The target is the anti-sigma F factor from Bacillota.

Target sequence: MDNFMELKVNAVAENEAFVRNTVAAFCAEADPSAEMIGDIKTAVSEAISNCIVHAYKNKGGVAVIKATLSGGAVHIEITDNGGGIADIEKAREAYFTTDAAGERAGIGFTIMEAFMDELRVENNAAGGLSVFMDKKLA

Starting binder: DDAERLKRALIELAVYFFSRHASLYGSSLDDDAYERVLEALSRGDVERAAVIALSGLSDSVREKLLKIAERLAR

Here is the predicted structure of the unmutated complex.
């Protein structure tokens, strides 16, 4: 039977480390290398930081983190109830550009894509954003 | 030019990644590296800061960052 977890948190800076460390601990069952753990923590940190900064503008809000271990791979979903992204394809092409709000959402997606095996980004039915990441651990 | 854009992208990316994520890769990290990066940045020597940051990262991470920087420079 595959393993799973679900974590619901307030998306605030104080919880970023808790989220990435919890997902990393969940992945320990698959006996990943230290490098793989670092990659997973990096990607999860970028994803939760997007919830904190972009979805909720540092004012907090619900983030749900789901993870499944299946077939030697981890499947991670991070979901917020913010306002989503009008043009996801354009946002994923963004680079080191700072507007008045200091947005760097595109660099986060680029890091997630480079450090994980797969990245999928979707607006969800609740009006927020869902981020899906996969990584083979074995 | 393309080479200058690549250089700037890599500098910014290396400093960003080191500041946020380098500590996530275990205890092999040089504790003084953070202070040396911050010192170089305080002097405006962003190239030195990037060199120090990159030297503190594994080959695998450096390759990923270079690939990202190449994509960003296009």
């Amino acid at each position: 039977m595959d393993n799973f977890m679900e974590l619901k948190v307030n998306a605030v800076a104080e919880n970023e480390a808790f989220v990435r460390n919890t997902v990393a601990a969940f992945c320990a069952e698959a006996d990943p290398s230290a490098e793989m753990i670092g990659d997973i923590k990096t990607a999860v940190s970028e994803a939760i930081s997007n919830c904190i900064v972009h979805a909720y503008k540092n004012k907090g809000g619900v983030a749900v983190i789901k993870a499944t271990l299946s077939g030697g791979a981890v499947h991670i979903e991070i979901t917020d109830n913010g306002g989503g992204i009008a043009d996801i394809e354009k946002a994923r092409e963004a680079y080191f550009t700072t507007d008045a709000a200091g947005e760097r959402a595109g660099i986060g997606f680029t890091i997630m894509e480079a450090f994980m095996d797969e990245l999928r980004v979707e607006n969800n039915a609740a009006g927020g954003l869902s981020v899906f990441m996969d990584k083979k651990l074995a | 030019d393309d080479a200058e854009r690549l250089k700037r992208a890599l500098i910014e990316l290396a400093v960003y990644f080191f500041s946020r994520h380098a500590s996530l890769y275990g205890s092999s990290l040089d504790d003084d590296a953070y202070e040396r990066v911050l010192e170089a940045l305080s002097r405006g020597d962003v190239e030195r800061a990037a060199v120090i940051a990159l030297s503190g990262l594994s080959d695998s991470v450096r390759e990923k960052l270079l690939k990202i920087a190449e994509r960003l420079a296009r």

Every structure and every effect on binding described here was computed, and none was measured.

The first candidate, E12D+L24F, ranked higher than the starting design. Binder L24 had rested against target R20 and K41, and the larger phenylalanine also reached T42 and S45. Binder D12 settled against target F96, which the glutamate had only grazed. Either closer fit could have helped, and both substitutions were carried forward as the reference.

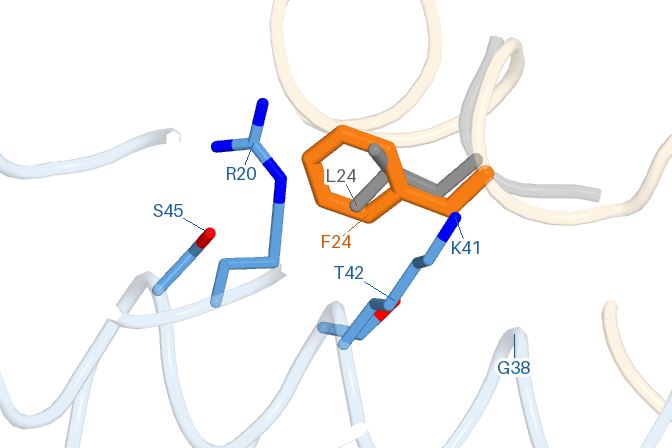
Binder L24F beside target R20, K41, T42 and S45, with the old side chain gray, the new one orange and target residues blue, as in all close-ups. Dashes in these pictures mark polar contacts in a single prediction; the description keeps to bonds found in a majority of the models.

With D12M+F24E, the modelled interface deteriorated. Binder M12 still touched target F96, while E24 formed salt bridges with target R20 and K41 but gave up T42 and S45. Pairing charges that water can already solvate may not have repaid the lost coverage.

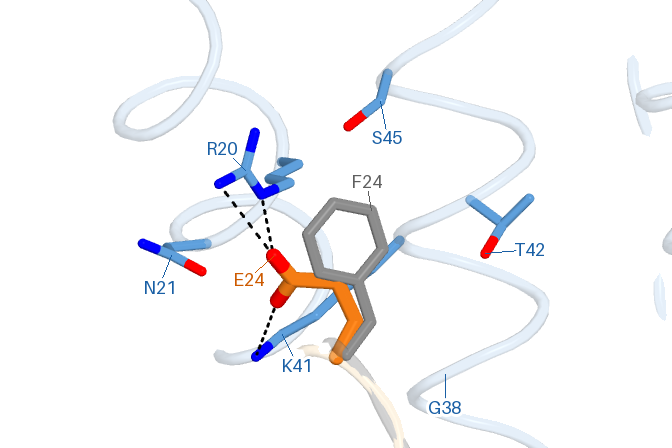
Binder F24E among target R20, K41, T42 and S45.

H21I+F24H ranked far worse than the reference. Binder H21 had touched target T42 and hydrogen-bonded to E46; isoleucine, with no polar group, kept only T42. Binder H24 bonded to target T42 but lost S45, and binder Y25 lost its bonds to target T42 and the G38 backbone. The cost probably lay in this disturbed polar network.

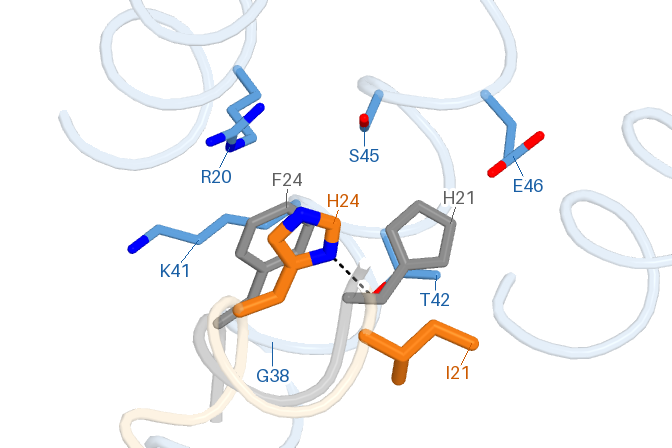
Binder H21I and F24H near target R20, K41, T42 and E46.

F24Y+K64N was predicted to be tolerated, with little change in rank, and the reference stayed. Binder Y24 preserved the ring's contacts and added hydrogen bonds to target R20 and S45. Binder N64 remained against target F115, losing the lysine's salt bridge to D39 but also its unfavorable closeness to K135. Gains and losses may have cancelled.

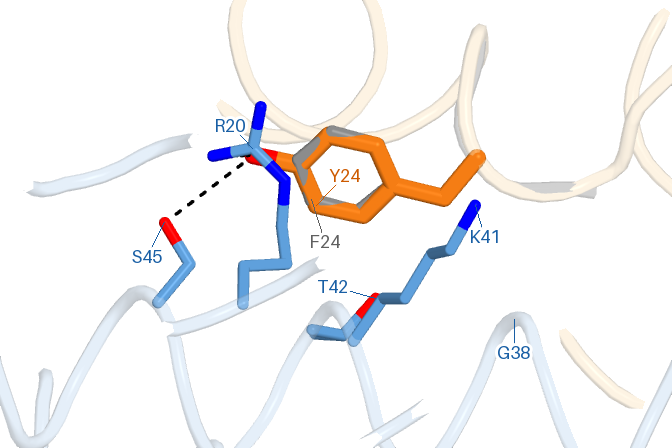
Binder F24Y with target R20, K41, T42 and S45.

D12A+I68V also ranked about level and was not kept. Binder A12 still met target F96, suggesting that this contact needed no acid. The shorter binder V68 held target T110 and I111 but no longer reached A114.

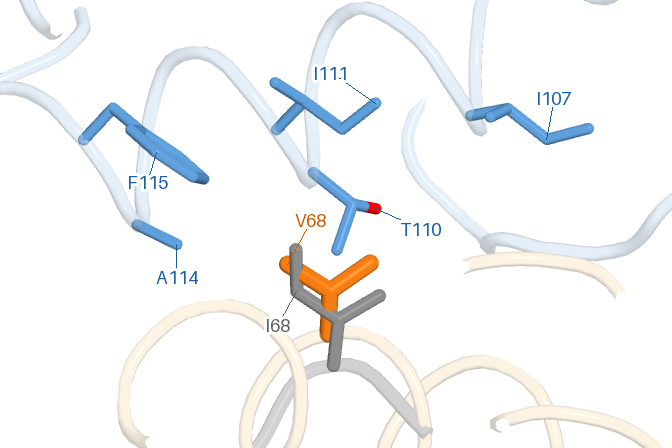
Binder I68V facing target T110, I111 and A114.

F17M+I68V was predicted to be very damaging. Binder F17 had lain against target T42 and F115, whereas methionine touched I111 instead, and binder F24 and Y25 lost contacts too. Since I68V had just been tolerated with another partner, the likelier cause was replacing the flat, rigid ring at 17 with a flexible chain.

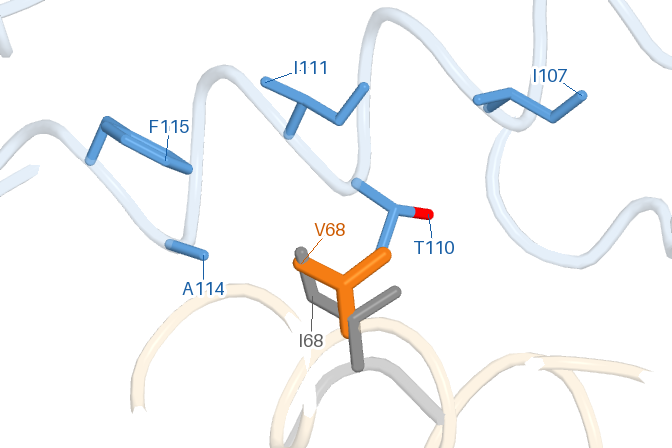
Binder I68V beside target T110, I111, A114 and F115.

F24R+V61Y was much less likely to bind, by the model. Binder R24 made hydrogen bonds but brought a positive charge next to target R20 and K41. The bulky binder Y61 kept valine's contact with target F115 and bonded to the G38 backbone, while binder Y25 lost both G38 and E35. Repulsion, crowding or both could have been responsible.

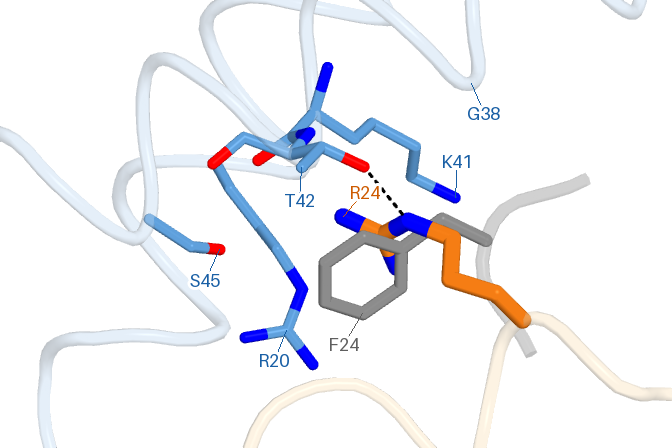
Binder F24R near target R20, K41 and T42.

F17W+R71I ranked far lower. Binder W17 retained target T42 and F115, but binder V61 lost F115, perhaps displaced by the larger ring. Binder I71 could not replace arginine's salt bridge to target E113 and only brushed Y95.

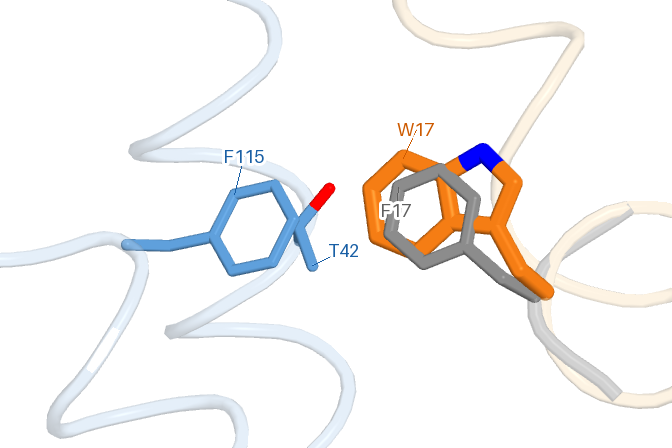
Binder F17W with target T42 and F115.

D12Y+K64F ranked far worse, and the model could not place the binder reliably. Large rings had replaced binder D12, next to target F96, and binder K64, the partner of target D39. Without a trustworthy structure, no new contacts could explain the result.

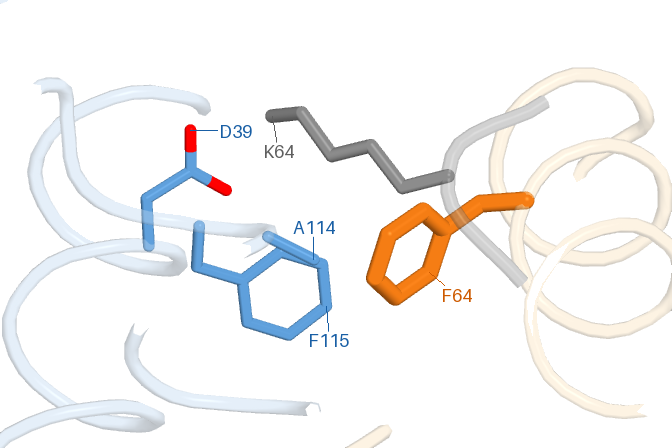
Binder K64F with target D39, A114 and F115.

The modelled interface deteriorated sharply with Y16H+R20K. Binder Y16 had hydrogen-bonded to target E46 while touching F96, I107 and I111; the smaller histidine kept the bond but, of those hydrophobic partners, only I107. Binder R20 had formed salt bridges with target E16 and E46, and lysine made neither. Charge alone seemed unable to replace arginine's reach and forked tip.

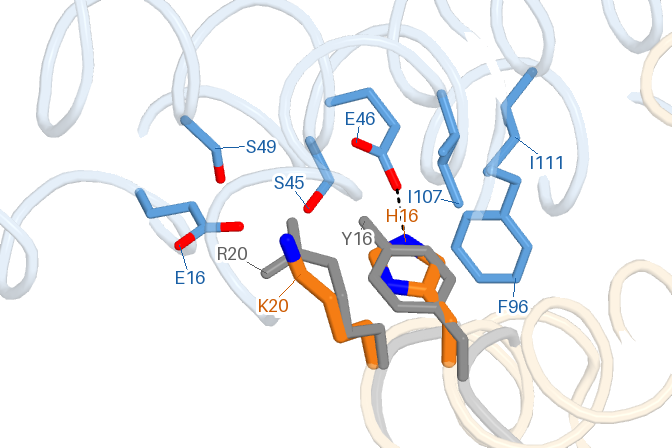
Binder Y16H and R20K among target E16, E46, F96, I107 and I111.

L13W+V61M was predicted to be strongly damaging. Binder W13 added target I111 to leucine's contact with I107, and binder M61 stayed against target F115. However, binder F17 lost target T42 and binder L65 lost F115, suggesting that the added bulk pushed neighbors out of place.

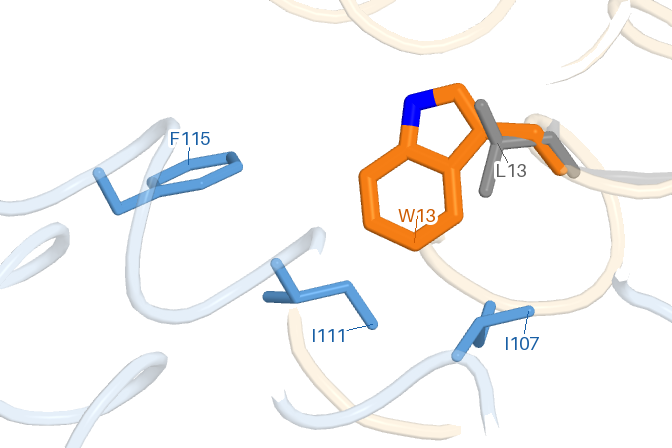
Binder L13W near target I107, I111 and F115.

Y25L+I68P ranked much lower as well. Binder Y25 had touched target E35 and hydrogen-bonded to G38, D39 and T42; leucine, lacking a hydroxyl, merely touched G38. Binder P68 lost target I111, and proline, with no backbone amide hydrogen, may also have distorted the binder's fourth helix.

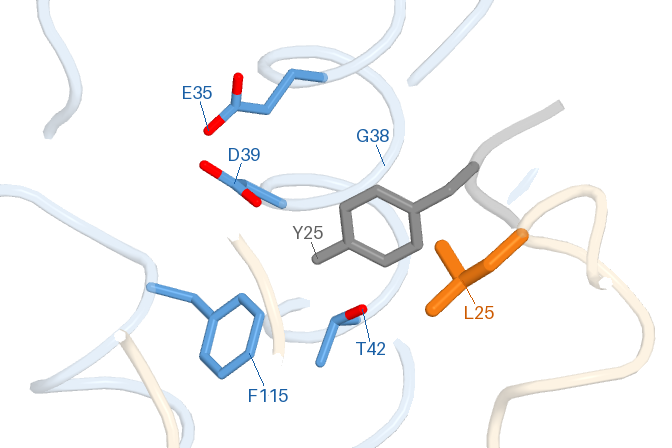
Binder Y25L facing target E35, G38, D39 and T42.

R8Q+G56L was predicted to be advantageous and became the new reference. Neither binder position touched the target consistently, before or after, so contacts did not explain the gain. Leucine favors helices more than glycine does and might have steadied the binder's third helix, but its effect was not separated from that of R8Q.

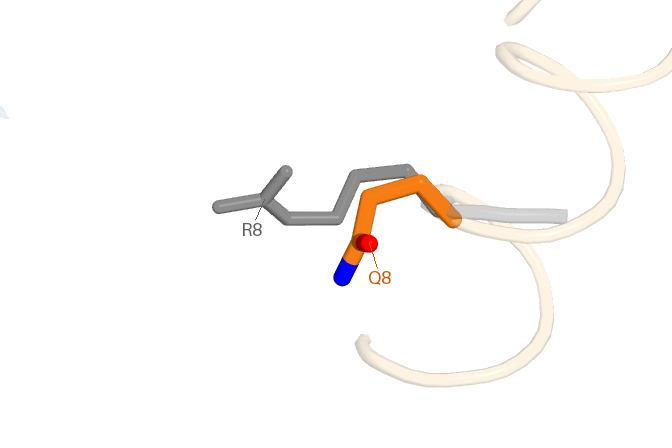
Binder R8Q, with no target residue close enough to be drawn.

F24N+S58P left the ranking essentially unchanged and was not adopted. Binder N24 traded the ring's broad coverage for hydrogen bonds to target R20 and T42, while touching G38 and K41. Binder P58, in a loop, lost serine's bond to target E35. Apparently a neutral polar side chain could also serve at 24, at least in this pairing.

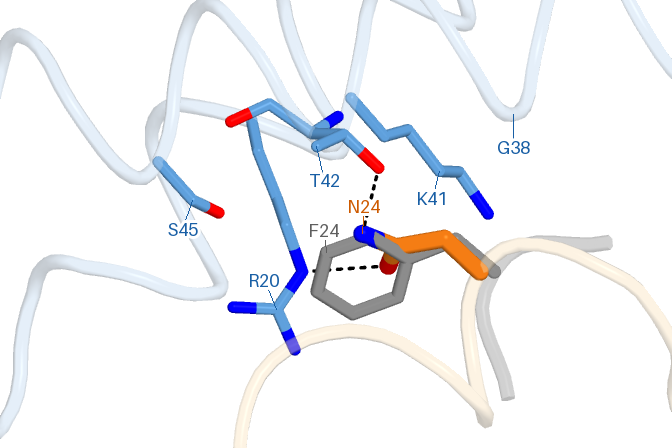
Binder F24N beside target R20, G38, K41 and T42.

F17M+L72K was less likely to bind, by the model. Binder M17 kept target F115 but lost T42. Binder K72 bonded to target T98 and the Y95 backbone, yet gave up leucine's contacts with A94 and I107, while binder Y16 lost target F96 and I111. The new polar bonds probably did not offset the thinner hydrophobic contact.

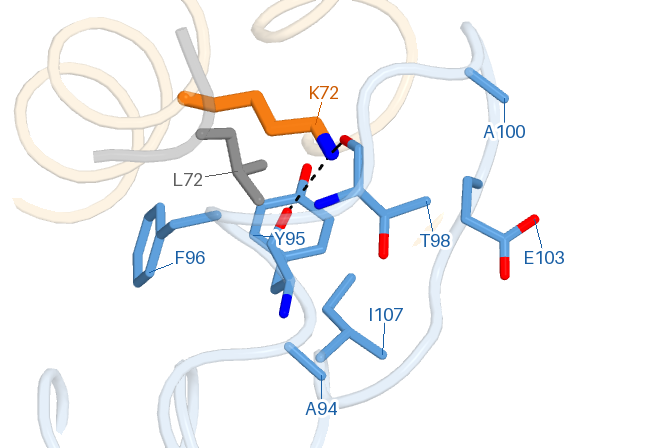
Binder L72K among target A94, Y95, F96, T98 and I107.

R20Q+K64Y ranked far worse, and the binder adopted a different pose. Binder Q20 bonded to target S49, N50 and H54 instead of E16 and E46, and binder Y64 bonded to target T42 instead of D39. Removing both positive charges may have released the binder from the acids that had positioned it.

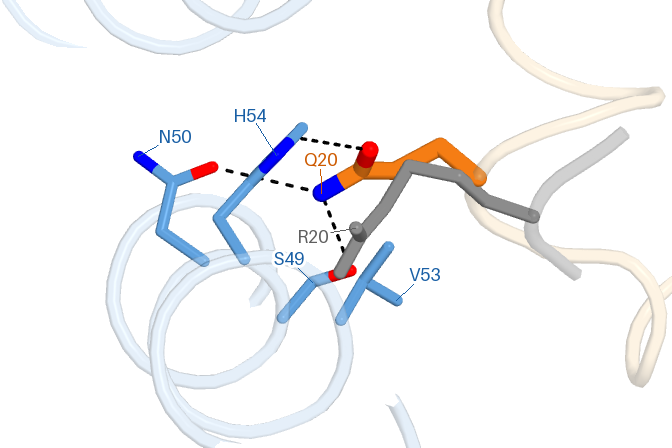
Binder R20Q with target S49, N50, V53 and H54, the old binder laid onto the new pose.

With F24A+Y25L, the modelled interface deteriorated severely. Binder A24 reached only target R20, and binder L25 only G38. Both candidates containing Y25L had fared very poorly, consistent with a need for tyrosine's hydrogen bonds, although neither tested it alone.

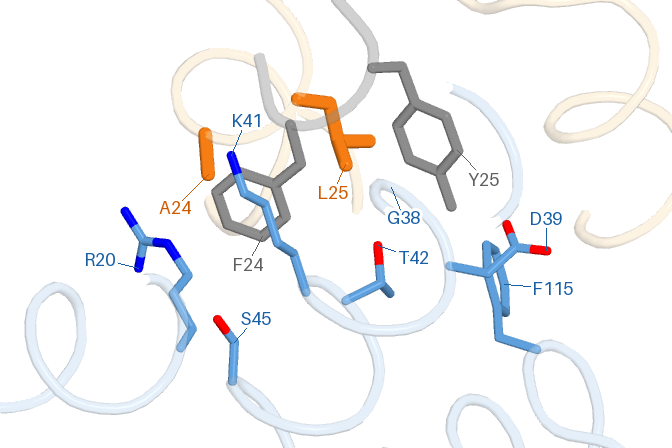
Binder F24A and Y25L near target R20, G38, D39, K41 and T42.

The best design overall carried R8Q+E12D+L24F+G56L. It ranked higher than the start, and its interface was predicted with confidence.

Final binder: DDAERLKQALIDLAVYFFSRHASFYGSSLDDDAYERVLEALSRGDVERAAVIALSLLSDSVREKLLKIAERLAR

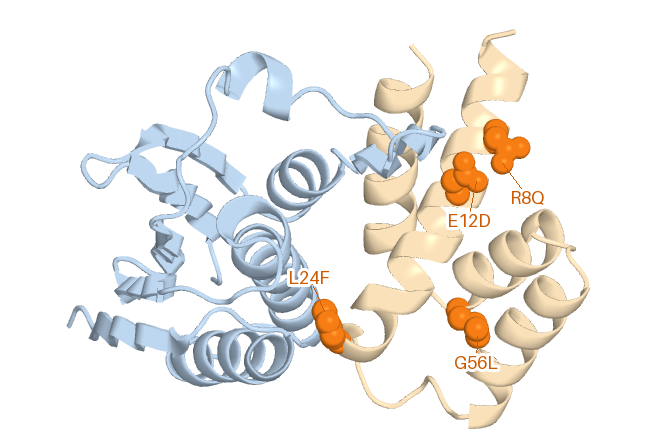
The final complex, with the target pale blue, the binder pale orange and side chains that differ from the start as orange spheres.

For this target, the predictions favored a binder that paired the acidic residues and closely covered the hydrophobic ones, although the paired substitutions left individual contributions uncertain. On the binder's first helix, that meant arginine at 20 for target E16 and E46, histidine at 21 for E46, and tyrosine at 25 for G38, D39 and T42. Tyrosine at 16 linked target E46 to F96, I107 and I111, and phenylalanine at 17 spanned T42 and F115. Binder position 24, facing target R20 and K41, suited neutral phenylalanine, with tyrosine or asparagine tolerated.

On the binder's fourth helix, the predictions favored modest aliphatic side chains at 61, 68 and 72, against the target surface running from F115 to Y95, and arginine at 71 for target E113. Lysine or asparagine served at 64. Away from the interface, Q8 and L56 were favored as a pair.

The binder changes to avoid, by these predictions, were extra bulk at 12, 13, 17, 61 or 64, methionine at 17, a charge at 24 or 72, proline at 68, and loss of the polar anchors at 20, 21 and 25.